Mutating a minibinder against a fibroblast growth factor

The target was a fibroblast growth factor from the fish group Clupeocephala, possibly a single domain of it.

Target sequence: MIPAGVERSNPAEGFITHQLLYCRVGIGFHLQILMNGSVSGVHEPSEYSLLKVFAMRPGVVGIRGVKSQLYLCMNQEGNAHGMKKFSNECLFKEQIEENHYNTYSSMNHTGFFLALSKRGQLRKGYRVGRNQACTHFLLLKKRELP

Starting sequence of the 78-residue minibinder: SGELERDYEQLKKVGLAVLGDPDPPNKKKMSKALKKAMKELKKAYKKNDLKKYKKAKKKFVKVIKDFYGPHLAKLLSQ

Co-folded model of the target and the binder:
Amino acid sequence: MIPAGVERSNPAEGFITHQLLYCRVGIGFHLQILMNGSVSGVHEPSEYSLLKVFAMRPGVVGIRGVKSQLYLCMNQEGNAHGMKKFSNECLFKEQIEENHYNTYSSMNHTGFFLALSKRGQLRKGYRVGRNQACTHFLLLKKRELP
Amino acid sequence: SGELERDYEQLKKVGLAVLGDPDPPNKKKMSKALKKAMKELKKAYKKNDLKKYKKAKKKFVKVIKDFYGPHLAKLLSQ
Repeated sequence: MIPAGVERSNPAEGFITHQLLYCRVGIGFHLQILMNGSVSGVHEPSEYSLLKVFAMRPGVVGIRGVKSQLYLCMNQEGNAHGMKKFSNECLFKEQIEENHYNTYSSMNHTGFFLALSKRGQLRKGYRVGRNQACTHFLLLKKRELP
Repeated sequence: SGELERDYEQLKKVGLAVLGDPDPPNKKKMSKALKKAMKELKKAYKKNDLKKYKKAKKKFVKVIKDFYGPHLAKLLSQ
């Protein structure tokens, strides 16, 4: 079964709820997934920063760009990128840390973390850890009218 | 009740997370201002006083704006 979302649009109420992943590193960045599959952070949210995070099972999520229609995946080289097809490289363990931020680690590549640098660039997933600001995200909802 | 609860839970989550940030400049002033704003927000939420809640939220969002910039603050004010 490919994923059921944790957060969904609710057409009956006339509102669409999307999510943003805010990384606390540096001046703060919102994760974005561009049409070409590039993943980075931007200080001001863009249309490519709108995401849907969906649960596969307790504590395990997938992440999809609303505009790009791409799934966030992490490969064996520790690079996060957008992919059209969902695979097991697109599964992340979502963990709430003691400081109340979330971390997102690859289920397929143990010990690899989603991370942004102080300049809003991706960090290699194996070069970072759960206790660093670069791996600390807030999952924030954004209300939009249809 | 559902919209107010979801809004409060998001602001509380952001407040608790931001209070834990180790960044040094203005940290002491930020922490004091944020703790005060969170206390007022919680009080207004528990009383279900929408006017006081909106006022407390405005103060909370201003603290975020002053220390974390306008973009996160704008998101939280929605």

The site comprised several target strands and nearby loops. On binder helix 1, Gln10 lay against target Leu140 and hydrogen-bonded to the Lys141 backbone, while Lys13, Val14, Leu16 and Ala17 together covered target His100, Tyr101 and Leu138. Asp21, in a binder loop, engaged target Arg24 and Tyr101. On helix 4, His71 met the target loop from His43 to Pro45, Leu72 met target Tyr22, and Leu75 reached target Leu20, Leu140 and Lys142. All structures and effects on binding came from calculation rather than experiment.

Each round mutated the incumbent, the best design so far, and was judged against it.

Round 1. Mutating aspartate 21 to asparagine was predicted to be damaging. The aspartate had formed a salt bridge with target Arg24 and a hydrogen bond with Tyr101, whereas the variant could not be placed reliably. Asparagine is similar in size but neutral, suggesting that the charge mattered.

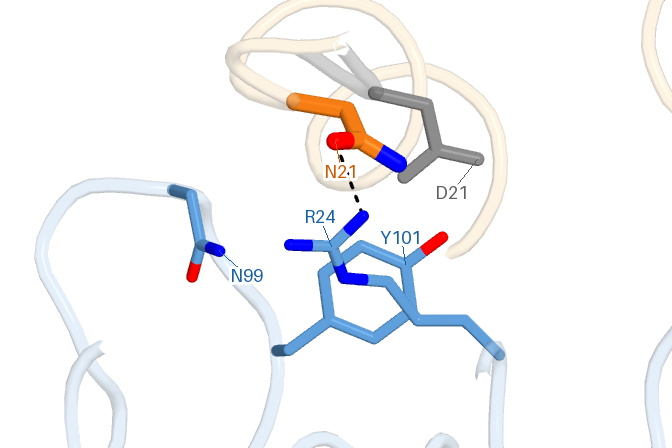
Aspartate 21 (old side chain, gray) to asparagine (new, orange), with target Arg24, Asn99 and Tyr101 in blue. The close-ups each come from a single predicted structure, whose polar contacts are dashed; the text follows the consensus of the predictions, so the two can differ.

Round 2. Lysine 52 to alanine was predicted to be harmless, and the incumbent stayed. Neither side chain made lasting contact with the target from helix 3. Elsewhere, binder Arg6 approached the similarly charged target Arg143 without evident cost.

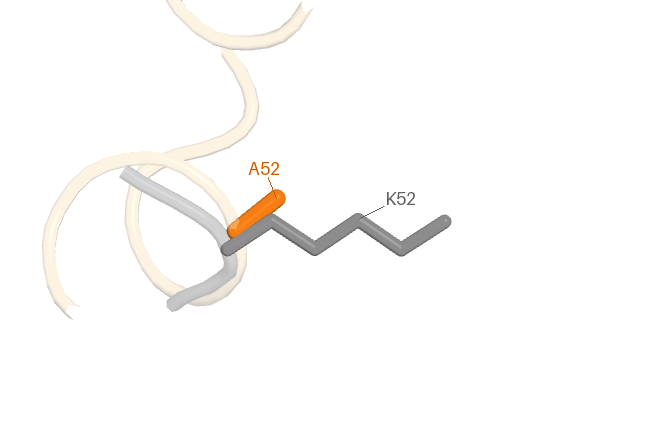
Lysine 52 to alanine, with no target residue near enough to draw.

Round 3. With lysine 13 changed to glutamate, predicted binding was weaker. The lysine had rested against target Leu138, but the variant had no dependable binding mode. A shorter, negatively charged side chain may suit this partly nonpolar surface poorly.

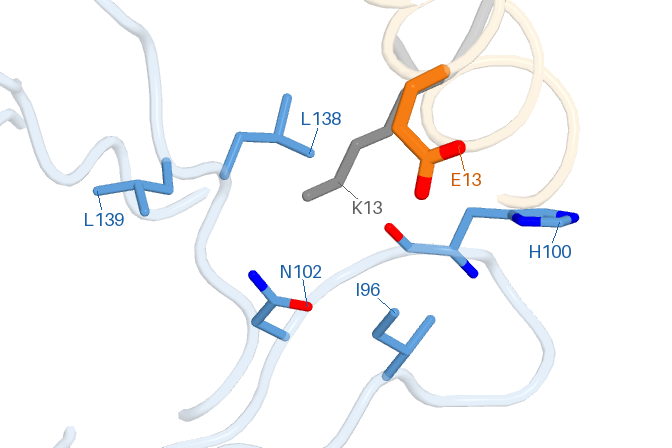
Lysine 13 to glutamate, near target His100, Asn102 and Leu138.

Round 4. Lysine 13 to histidine and leucine 75 to valine were together predicted to be advantageous, giving a new incumbent. Position 13 exchanged packing against target Leu138 for a hydrogen bond to the His100 backbone. The smaller Val75 kept target Leu20 and Leu140 but no longer reached Lys142. Because the mutations came together, neither could be credited alone.

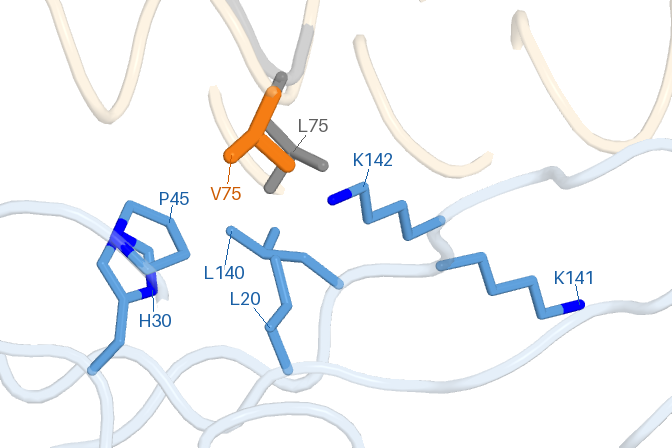
Leucine 75 to valine, near target Leu20, Leu140 and Lys142.

Round 5. On mutating arginine 6 to tyrosine, the modelled interface deteriorated. From helix 1, the arginine had formed a salt bridge with target Glu13, although it also lay near the positive Lys141. Tyrosine packed against that lysine, and binder Lys74 gained a salt bridge with target Glu44. These gains apparently did not repay the lost pairing.

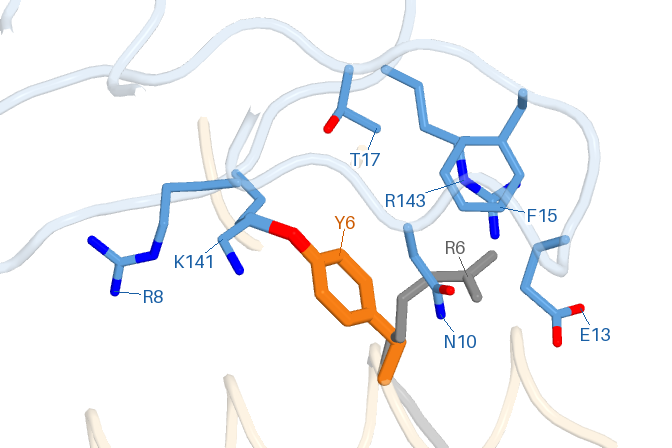
Arginine 6 to tyrosine, near target Glu13, Lys141 and Arg143.

Round 6. Alanine 17 to isoleucine was predicted to be severely harmful. The alanine methyl group had fitted against target His100 and Tyr101, and no convincing complex emerged with isoleucine. Helix 1 probably lay too close to those rings to admit a branched side chain.

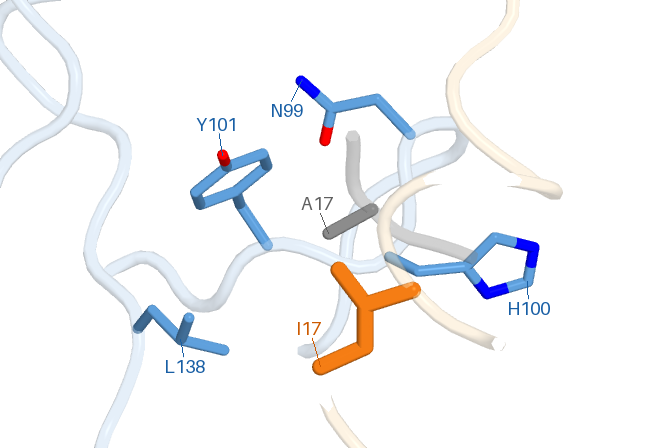
Alanine 17 to isoleucine, facing target His100, Tyr101 and Leu138.

Round 7. Changing leucine 16 to tyrosine made predicted binding much weaker. Leucine had leaned on target His100 from helix 1, while the variant's position was uncertain. The longer, rigid aromatic group may have been unable to reproduce that fit.

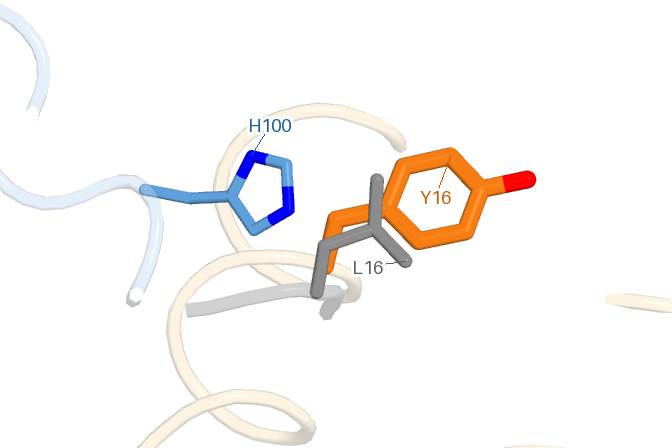
Leucine 16 to tyrosine, beside target His100.

Round 8. Valine 75 to isoleucine was predicted to be helpful and was carried forward. Both side chains touched target Leu20 and Leu140, but the extra carbon plausibly filled this hydrophobic patch better. A salt bridge also appeared between binder Asp23 and target Arg24, so the benefit need not have been purely local.

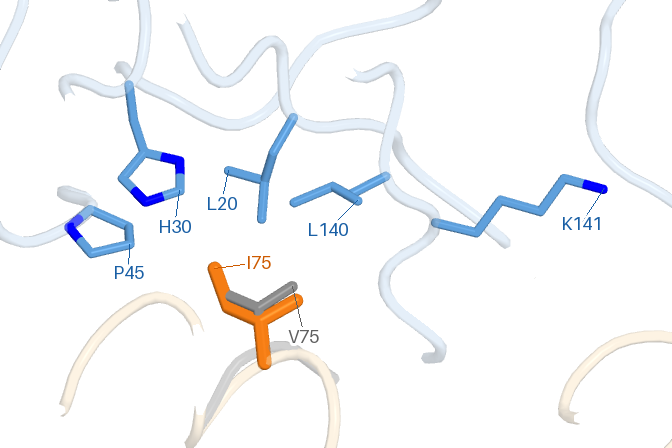
Valine 75 to isoleucine, facing target Leu20, His30 and Leu140.

Round 9. Glutamate 3 to proline was predicted to be tolerated, without displacing the incumbent. The glutamate's packing and salt bridge with target Arg143 gave way to proline contact with target Glu13. That bridge therefore seemed dispensable, and proline is often accommodated near the start of a helix.

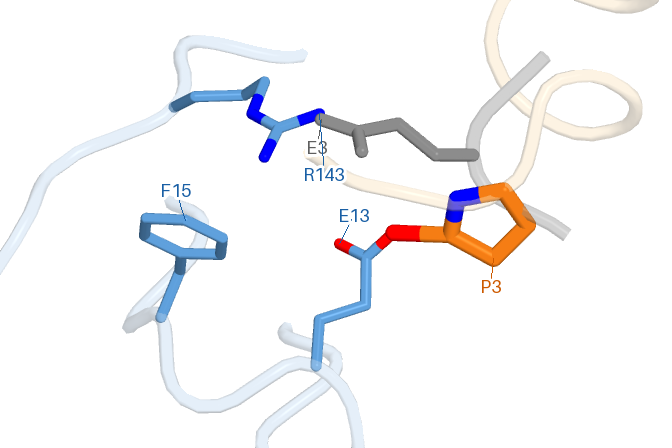
Glutamate 3 to proline, near target Glu13, Phe15 and Arg143.

Round 10. When histidine 13 was mutated to arginine, the modelled interface improved, and the variant became the incumbent. Histidine had packed against target His100 and hydrogen-bonded to its backbone, whereas arginine only grazed it. The bridge from binder Asp23 to target Arg24 also disappeared. These contacts did not explain the gain.

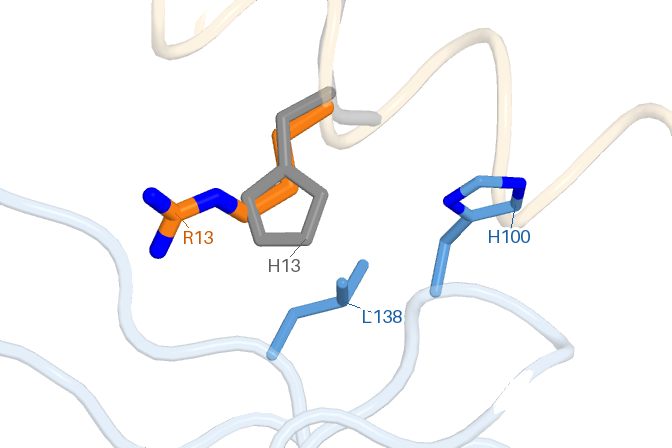
Histidine 13 to arginine, beside target His100 and Leu138.

Round 11. Histidine 71 to isoleucine left predicted binding about the same and was not retained. Isoleucine kept target His43 and Glu44 but lost Pro45. Elsewhere, binder Ala17 picked up target Leu138, and binder Ile75 reached target His30. Contact with this target loop apparently did not require the histidine ring.

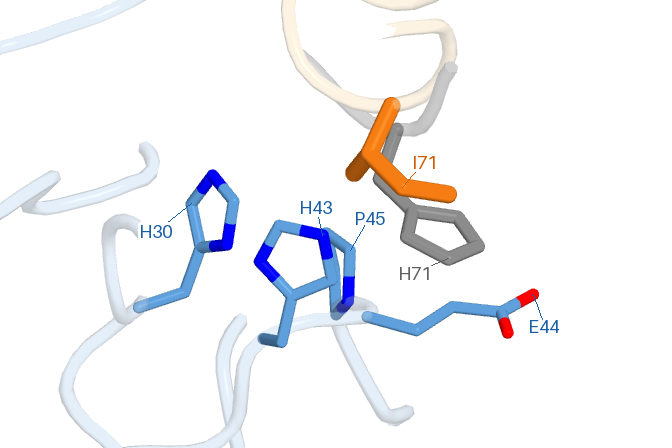
Histidine 71 to isoleucine, near target His43, Glu44 and Pro45.

Round 12. Aspartate 21 to asparagine, now in the current incumbent, was predicted to be highly damaging. Asparagine hydrogen-bonded to target Arg24 and lay against both it and Tyr101, but the salt bridge and the hydrogen bond to Tyr101 were gone. A bridge gained between binder Glu3 and target Arg143 did not compensate. As in round 1, a neutral amide seemed a poor substitute for the carboxylate.

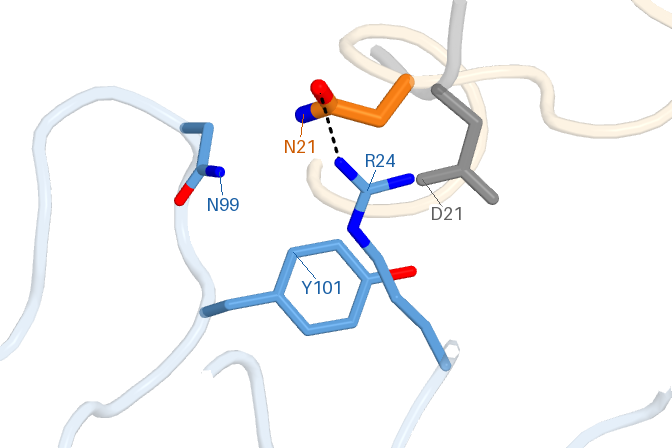
Aspartate 21 to asparagine, beside target Arg24, Asn99 and Tyr101.

Round 13. With alanine 17 mutated to tryptophan, the modelled interface deteriorated sharply. The close fit against target His100 and Tyr101 was replaced by no reliable arrangement. Together with the isoleucine result, this suggested that there was little room here for either aliphatic or aromatic bulk.

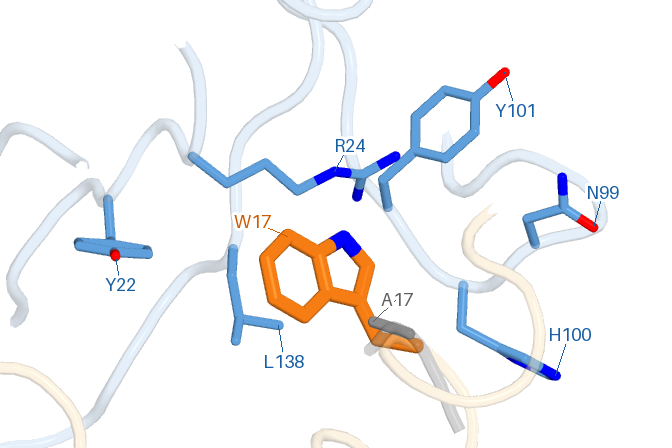
Alanine 17 to tryptophan, among target Tyr22, His100, Tyr101 and Leu138.

Round 14. Glutamine 10 to lysine was predicted to be very harmful. Glutamine had combined packing against target Leu140 with a hydrogen bond to the Lys141 backbone, and the variant could not be positioned with confidence. Loss of the amide, perhaps compounded by positive charge near target Lys141 and Arg143, was a likely cause.

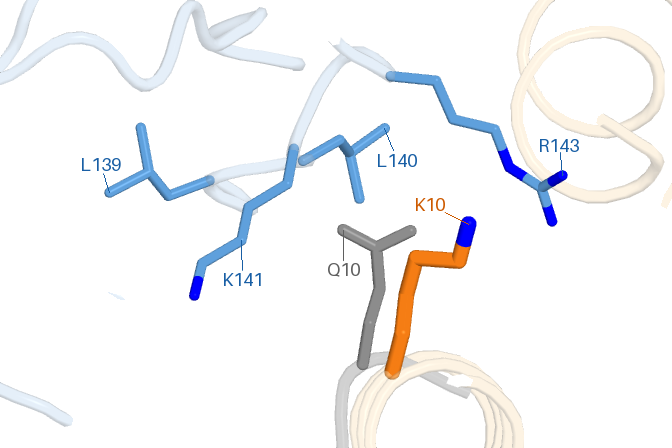
Glutamine 10 to lysine, near target Leu140, Lys141 and Arg143.

Round 15. After glutamine 10 was changed to methionine, predicted binding was weaker. Methionine lay against target Leu140 and Lys141, and binder Ile75 gained contact with target Pro45, but the backbone hydrogen bond was lost. Nonpolar contact seemed unable to replace that bond, although the uncharged methionine cost less than lysine had.

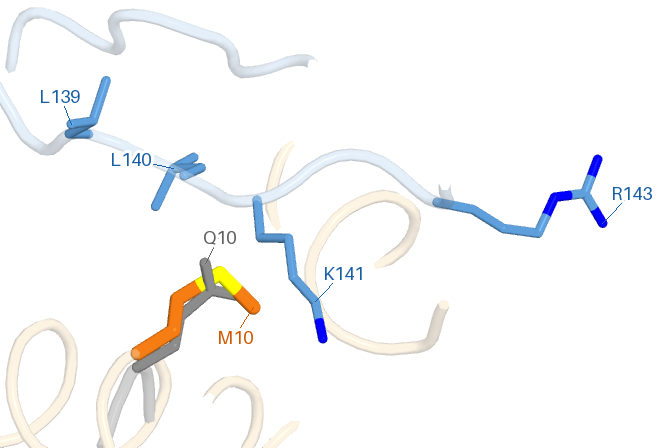
Glutamine 10 to methionine, near target Leu140, Lys141 and Arg143.

Round 16. Arginine 13 to asparagine and proline 22 to tyrosine together made predicted binding far weaker. The arginine had only brushed target His100, while the loop proline had rested against target Arg24. No trustworthy complex was obtained for the double mutant. Removing the proline may have loosened the binder loop carrying Asp21, but the effects of the two mutations could not be separated.

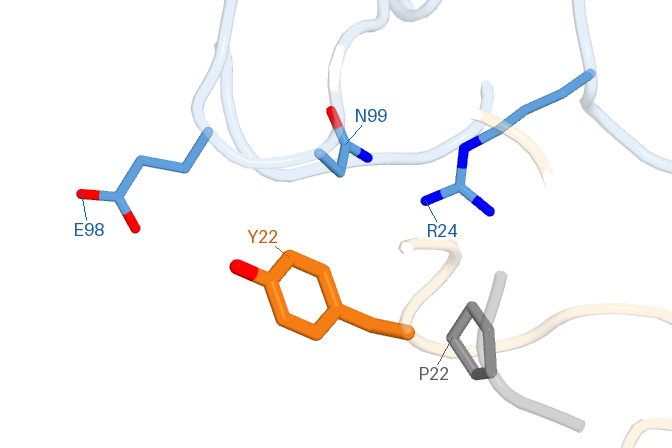
Proline 22 to tyrosine, near target Arg24, Glu98 and Asn99.

The best design overall was the incumbent from round 10. It differed from the start by lysine 13 to arginine and leucine 75 to isoleucine, and its predicted binding was much stronger.

Final sequence: SGELERDYEQLKRVGLAVLGDPDPPNKKKMSKALKKAMKELKKAYKKNDLKKYKKAKKKFVKVIKDFYGPHLAKILSQ

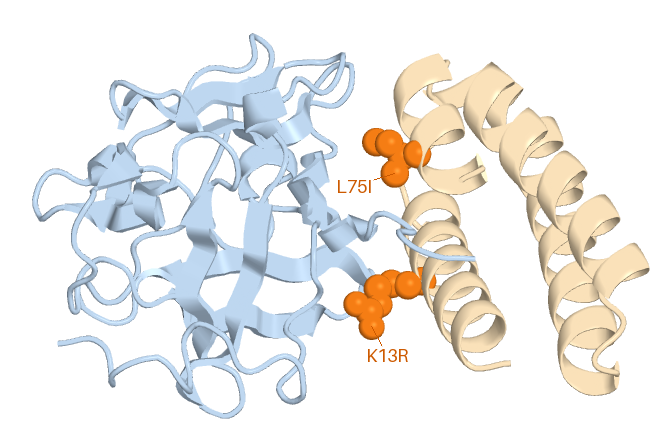
The whole final complex, with the target pale blue, the binder pale orange and the side chains that differ from the start as orange spheres.

In the confidently modelled final complex, binder Val14 covered target Leu138, Leu72 met target Tyr22, and Ile75 lay against target Leu20 and Leu140. Around these nonpolar contacts, binder Asp7 paired with target Arg143, Pro22 touched target Arg24, and His71 met the target loop from His43 to Pro45. Positions 7, 14 and 72 were never varied, so their preferences remained untested.

The predictions favored a binder with aspartate at 21 for target Arg24 and Tyr101, and glutamine at 10 for the target Lys141 backbone. Against target His100, they favored a small alanine at 17 and leucine over tyrosine at 16. Isoleucine was preferred to valine at 75, and arginine to histidine at 13, while positions 3, 52 and 71 each tolerated the mutation tried. They argued against bulk at 17, negative charge at 13, tyrosine in place of Arg6, and giving up either the amide at 10 or the charge at 21.